A leucine on the face of a helix sits at the centre of this site, its hydrocarbon side chain within reach of a binder. It belongs to the target, a translation initiation factor IF-2 N-terminal domain-containing protein from an unclassified Mesorhizobium.

The target sequence: MTSHGEASRDDNEHRDDNEHENAERVRDLAERAGIPSGLALSLILKYGNDPDVLDREAAKLKRDAENAGR

The starting minibinder, 93 residues long: SLIMKRKLLEETKEDLAQFLYDYYTDKKMKLTLKEVAERVMKIVEKNGKKYGEEKLAKRAIKKVRRIARKNPNASPEELIIPASFGVARILSQ

Predicted complex (target, then binder):
């Protein structure tokens, strides 16, 4: 079913065509934080694109996951 | 209303984030591509009902279904990233 048609973001400079770039953004966070890409995606969904928040929350998530993995 | 649409979007992002956390941290949660797509669609549907925005939620659900159909051999990870971004974009209006 069609999206609302107006669902393209107002500041959308090409985001519909950048599915690969979205995947790369997730991947880049995952690699620099040492977490699986799905967990990086969870952070991006929750916090958006604020790099300071993402890096802080990723470090915390990595630490929590390592402790739980024991 | 705009308030309810915003609540639908925000809670759906939160629920998707929690699903992803559980999926990637719980070794017992082994899901197929179809099951992952269905879990994402159920999250959207539940929140659409909760906030009275079922028509908007149905549009997002159809986006997930279309992505899964176009990528039948994708891994769950390959599906969930574009599905999640697609849902967020549609629920944004």
């Amino acid at each position: 079913m069609t999206s609302h048609g107006e669902a393209s973001r107002d500041d959308n400079e090409h985001r519909d065509d950048n599915e690969h770039e979205n995947a790369e953004r997730v991947r880049d966070l995952a690699e620099r934080a040492g977490i699986p890409s799905g967990l990086a995606l969870s952070l991006i969904l929750k916090y958006g694109n604020d790099p300071d928040v993402l890096d802080r929350e990723a470090a915390k998530l990595k630490r929590d996951a390592e402790n739980a993995g024991r | 209303s705009l308030i309810m649409k915003r609540k639908l979007l925000e809670e759906t992002k939160e629920d998707l984030a929690q699903f992803l956390y559980d999926y990637y941290t719980d070794k017992k949660m082994k899901l197929t591509l179809k099951e992952v797509a269905e879990r994402v669609m159920k999250i959207v549907e539940k929140n659409g009902k909760k906030y009275g925005e079922e028509k908007l939620a149905k549009r997002a659900i159809k986006k997930v279904r279309r992505i899964a159909r176009k990528n039948p051999n994708a891994s769950p990870e390959e599906l969930i990233i574009p599905a999640s971004f697609g849902v967020a974009r549609i629920l944004s209006q």

That leucine is the target's Leu41, and the binder's first and fourth helices lie against it and its neighbours. Every structure and outcome here is computed, so each comparison reflects a model's judgement of the interface and none is a measurement. Each variant makes one replacement in the running best, which at first is the starting design.

What happens when binder Arg89 goes to Gly? Predicted affinity is about the same. The arginine, on the fourth helix, only grazes target Arg9, and in a shifted pose the glycine only grazes target Glu19. There seems to be little to lose here, and Arg89 stays.

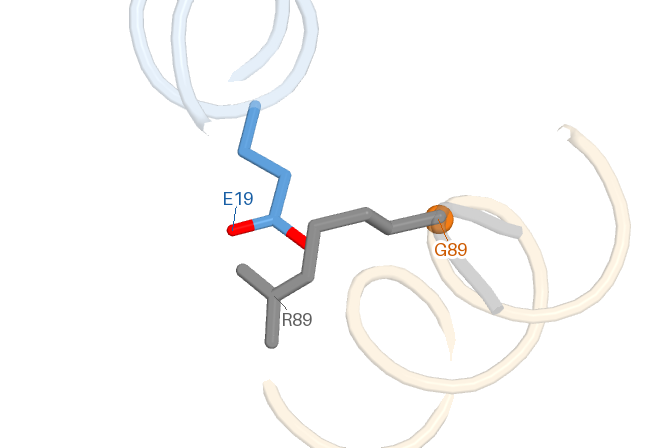
Arg89 (gray) to Gly (orange) near target Glu19 (blue), with the old binder laid onto the new pose. Only one of the repeated predictions is pictured each time, with dashes for its possible hydrogen bonds; a bond that most other predictions lack is treated as absent in the text.

How does Thr25 to Tyr fare, on the binder's first helix? It ranks lower. Threonine rests against target Leu39, whereas tyrosine meets target Arg70 and the pose moves. The new contact apparently does not make up for the old arrangement.

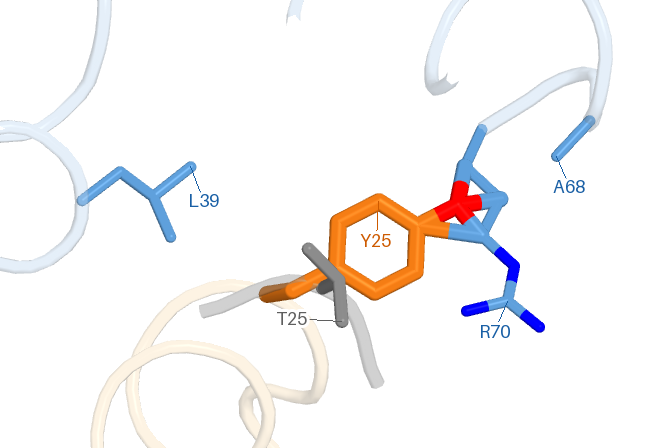
Thr25 to Tyr, with target Leu39, Ala68 and Arg70.

And if binder Leu20 becomes Lys? The variant scores far below the running best. Leucine lies against target Gly38, Leu41 and Ser42, and with lysine the binder can no longer be placed reliably. A likely cause is the cost of burying a charge on this uncharged patch.

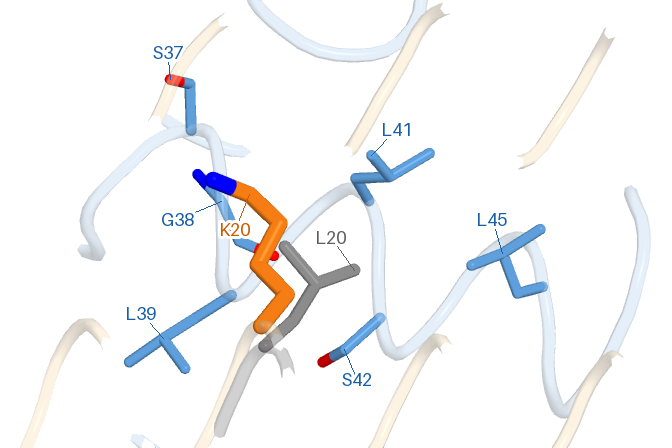
Leu20 to Lys, laid onto the earlier pose, with target Gly38, Leu41 and Ser42.

What does Glu77 to Gln do on the binder's fourth helix? The ranking hardly moves. Glutamate forms a hydrogen bond with target Ser37, while glutamine finds no lasting partner, which suggests that this bond contributes little. Glu77 is retained.

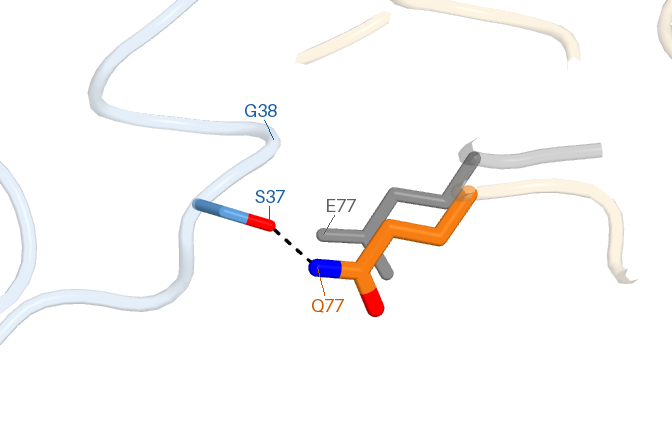
Glu77 to Gln beside target Ser37 and Gly38.

Where does binder Tyr24 to Ile land? It comes out behind in the prediction. The tyrosine, on the first helix, covers target Pro36, Gly38 and Leu39, while the isoleucine variant has no dependable pose. A shorter, branched hydrocarbon may be a poor match for that surface.

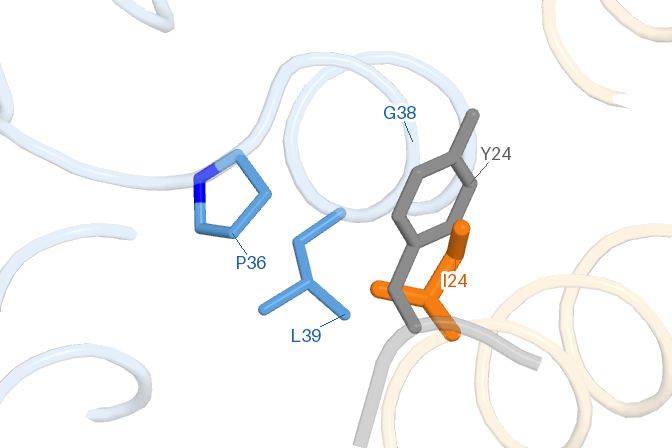
Tyr24 to Ile, with target Pro36, Gly38 and Leu39.

Does Ile90 to Leu, on the binder's fourth helix, make a difference? The predicted effect is roughly neutral. Neither side chain keeps in contact with the target, and although the pose shifts, the running best stays as it is.

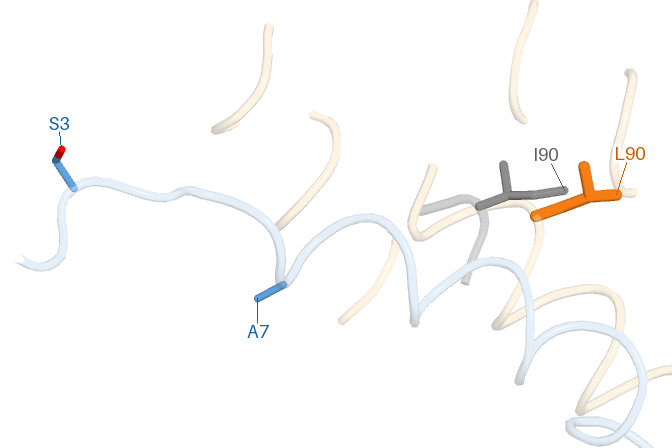
Ile90 to Leu, with target Ser3 and Ala7.

What follows from binder Lys13 to Tyr? Predicted affinity is much lower. This first-helix lysine leans on target Leu45, and with tyrosine the model cannot settle on a placement. Lysine offers a flexible hydrocarbon stem as well as a charge, and a rigid ring may be unable to imitate its fit.

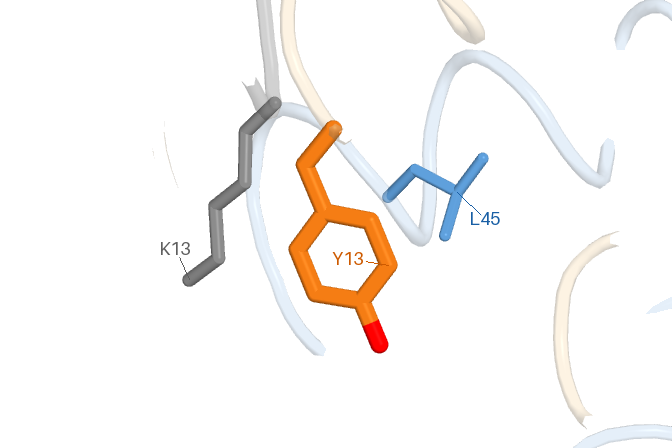
Lys13 to Tyr beside target Leu45.

A turn along the same helix, what of Leu16 to Tyr? This variant scores below the running best. Leucine only brushes target Leu45, and tyrosine makes fuller contact with it, but binder Leu20 loses touch with target Gly38. The added bulk may disturb the packing next door.

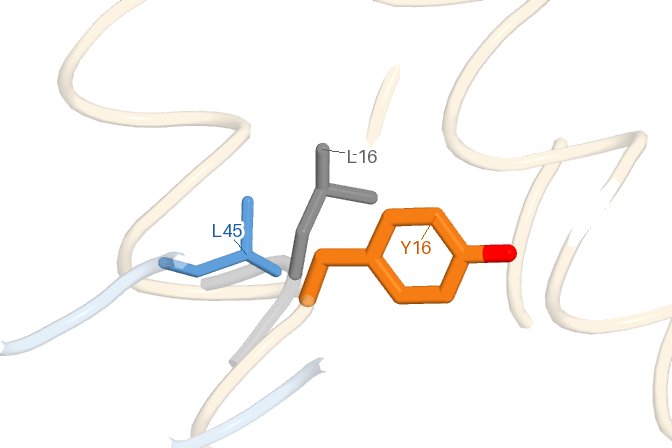
Leu16 to Tyr beside target Leu45.

How about binder Ile81 to Trp? The predicted effect is negative. From the fourth helix, isoleucine nestles against target Val26 and Leu41, whereas tryptophan leaves the pose uncertain. Its double ring is plausibly too large for the space.

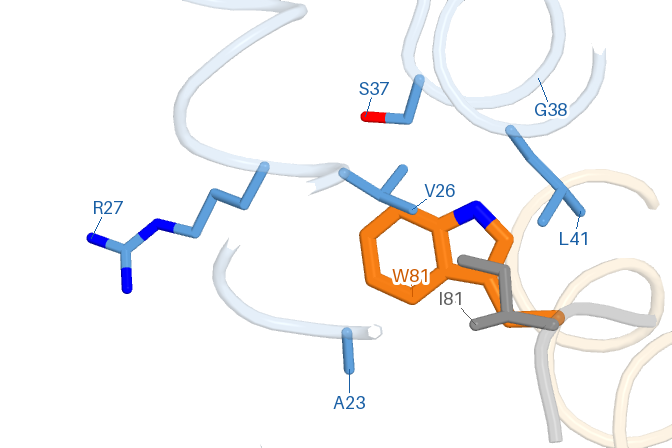
Ile81 to Trp among target Ala23, Val26, Arg27 and Leu41.

What does binder Ser84 to Trp bring, one turn further on? It ranks about level. Both side chains touch target Leu41 and Leu45. The pose adjusts, so that binder Leu16 and Ala17 gain contact with target Leu45 while binder Phe85 loses target Leu41, among other changes. Gains and losses seem to cancel, and Ser84 stays.

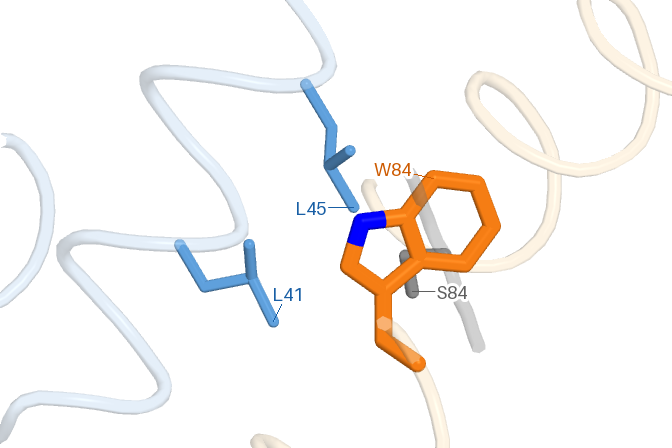
Ser84 to Trp, with target Leu41 and Leu45.

What happens when binder Tyr24 goes to Glu? Predicted affinity is much higher, and this variant becomes the running best. Glutamate keeps the contact with target Pro36, gives up Leu39, and forms hydrogen bonds to the backbone of target Ser37 and Gly38 and to the Ser37 side chain.

Those residues begin a helix, where backbone NH groups lack their usual partners and the helix dipole favors a negative charge. The carboxylate probably caps this helix end, as neither tyrosine nor isoleucine could do so well. The pose also shifts, bringing binder Ala17 onto target Leu41 and taking binder Ile81 off it.

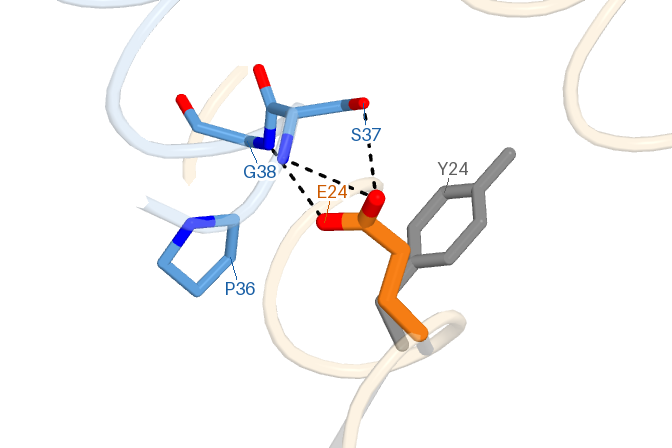
Tyr24 to Glu at target Pro36, Ser37 and Gly38, with the old binder laid onto the new pose.

With Glu24 in place, how does binder Leu20 to Tyr compare? It ranks lower. Both side chains touch target Ser37, Gly38 and Leu41, so the contacts do not explain the drop. Taken with the lysine result, it suggests a preference for a moderately sized, nonpolar residue.

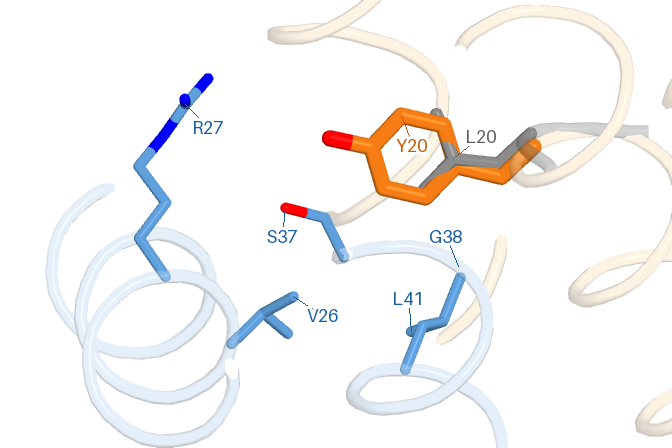
Leu20 to Tyr, with target Val26, Ser37, Gly38 and Leu41.

And binder Ser84 to Phe? The variant comes out far behind in the prediction. Serine now touches only target Leu41. The ring adds target Leu45, and binder Lys63 gains a salt bridge to target Asp16, but binder Lys13 loses a hydrogen bond to the Leu45 backbone. Since tryptophan is tolerated alongside Tyr24, the pose held by Glu24 may have less freedom to adjust.

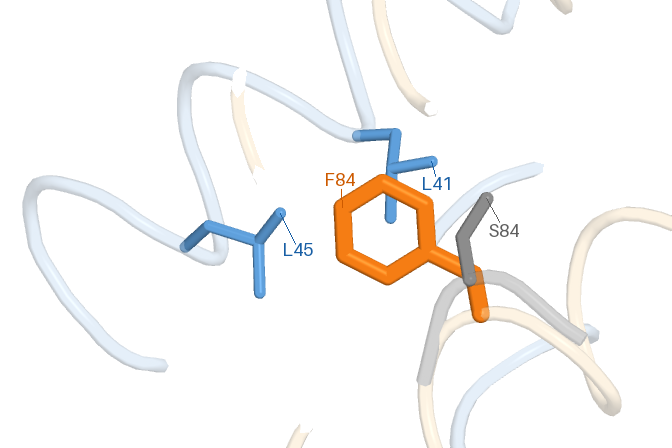
Ser84 to Phe, with target Leu41 and Leu45.

What is the effect of binder Glu24 to Arg? The predicted effect is strongly negative. Glutamate's hydrogen bonds to target Ser37 and Gly38 give way to a complex with no trustworthy pose. This fits the capping explanation, because arginine is positive and its side chain cannot accept those backbone hydrogen bonds.

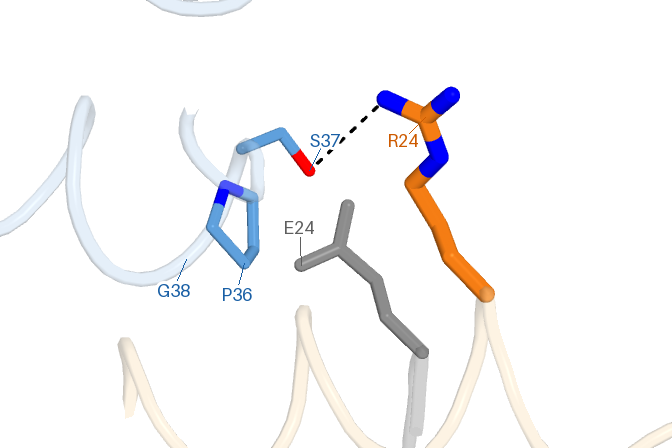
Glu24 to Arg at target Pro36, Ser37 and Gly38.

Where does binder Arg89 to Lys fall? It scores about even with the running best. In the current pose arginine rests on target Arg15, and lysine holds no steady contact, so that meeting appears dispensable. The replacement is not carried forward.

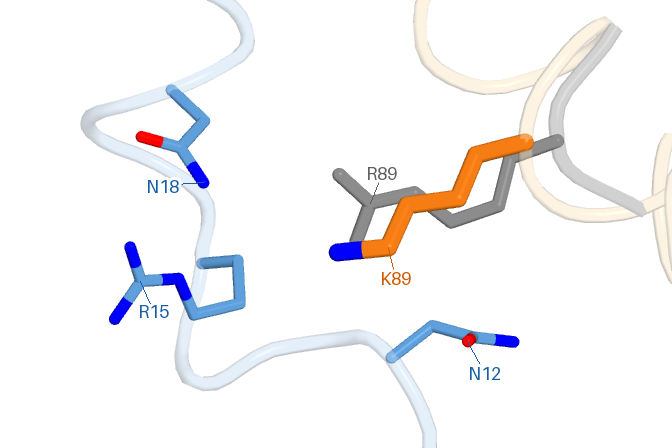
Arg89 to Lys, with target Asn12, Arg15 and Asn18.

On the binder's third helix, what does Ile67 to Val do? Predicted affinity is essentially unchanged. Either residue merely skims target Glu19, so removing one carbon alters little at the interface, and Ile67 remains.

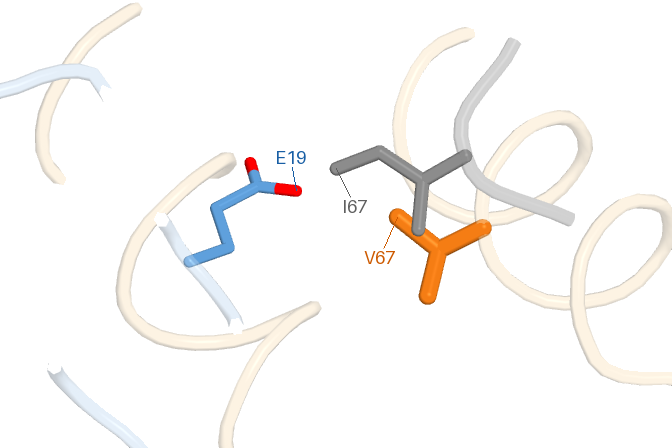
Ile67 to Val near target Glu19.

How does binder Arg89 to Trp turn out? It ranks about the same and is set aside. Tryptophan loses the contact with target Arg15 and finds no stable substitute. With glycine and lysine also neutral, this position looks peripheral.

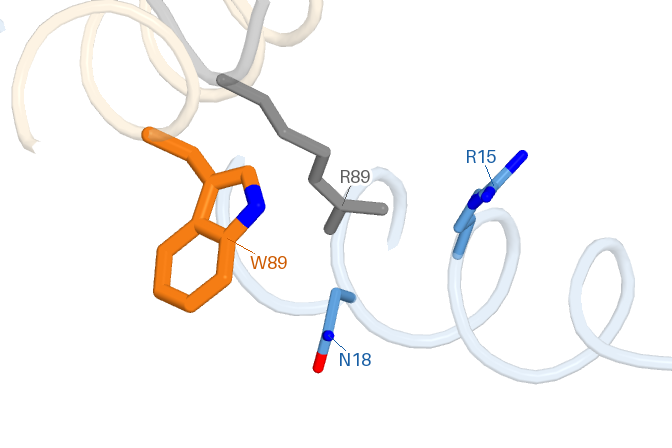
Arg89 to Trp, with target Arg15 and Asn18.

What about Pro82 to Leu, in the binder's fourth helix? It comes out ahead in the prediction and becomes the running best. Proline touches target Glu19, while leucine reaches both Glu19 and His20. Binder Asn71 also gains a hydrogen bond to target His20, and binder Glu78 a salt bridge to target Arg27. The benefit may come from this wider contact, and perhaps from restoring the helical backbone NH that proline lacks.

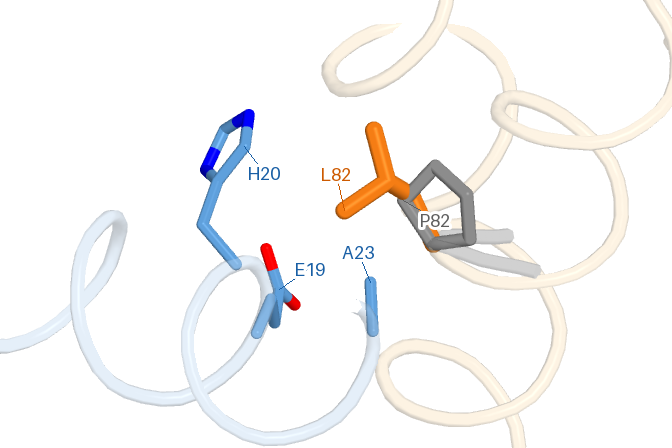
Pro82 to Leu, with target Glu19, His20 and Ala23.

What follows from binder Ser84 to Asn? The variant scores far below the running best. Asparagine touches target Leu41 just as serine does, and binder Gly86 and Arg89 even gain contacts with target Glu19 and Arg15, respectively, so the contacts leave the loss unexplained. A larger polar group may be awkward to bury against leucine in this pose.

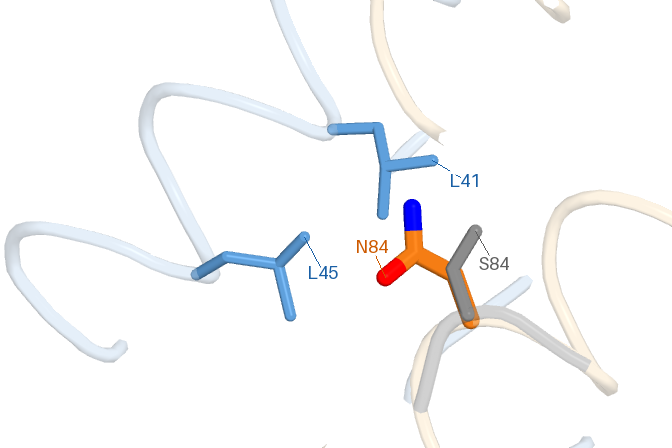
Ser84 to Asn, with target Leu41 and Leu45.

The best design overall carries Tyr24 to Glu and Pro82 to Leu. It ranks far higher than the start, and its interface is predicted with confidence.

Its sequence: SLIMKRKLLEETKEDLAQFLYDYETDKKMKLTLKEVAERVMKIVEKNGKKYGEEKLAKRAIKKVRRIARKNPNASPEELIILASFGVARILSQ

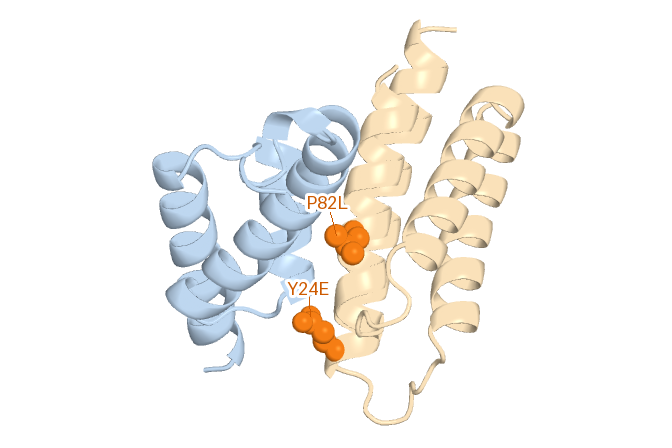
The final complex, with the target pale blue, the binder pale orange, and binder Glu24 and Leu82 as orange spheres.

What, then, does this target want from a binder? Above all, the predictions favor glutamate at binder position 24, accepting hydrogen bonds where the target helix begins at Ser37 and Gly38. They favor leucine at position 20 against target Gly38 and Leu41, lysine at 13 beside target Leu45, and isoleucine at 81 on target Ala23 and Val26. Leucine is preferred to proline at 82, next to target Glu19 and His20. Binder Phe85 covers the hydrophobic patch around target Leu41, and binder Lys63, Lys70 and Glu78 pair with target Glu19, Asp16 and Arg27, though no variant tests these positions.

Once Glu24 is present, the predictions favor a small serine at binder position 84. They disfavor positive charge at 20 or 24, isoleucine at 24, and the large aromatic rings tried at 13, 16, 20, 25 and 81, while the replacements tried at 67, 77, 89 and 90 matter little.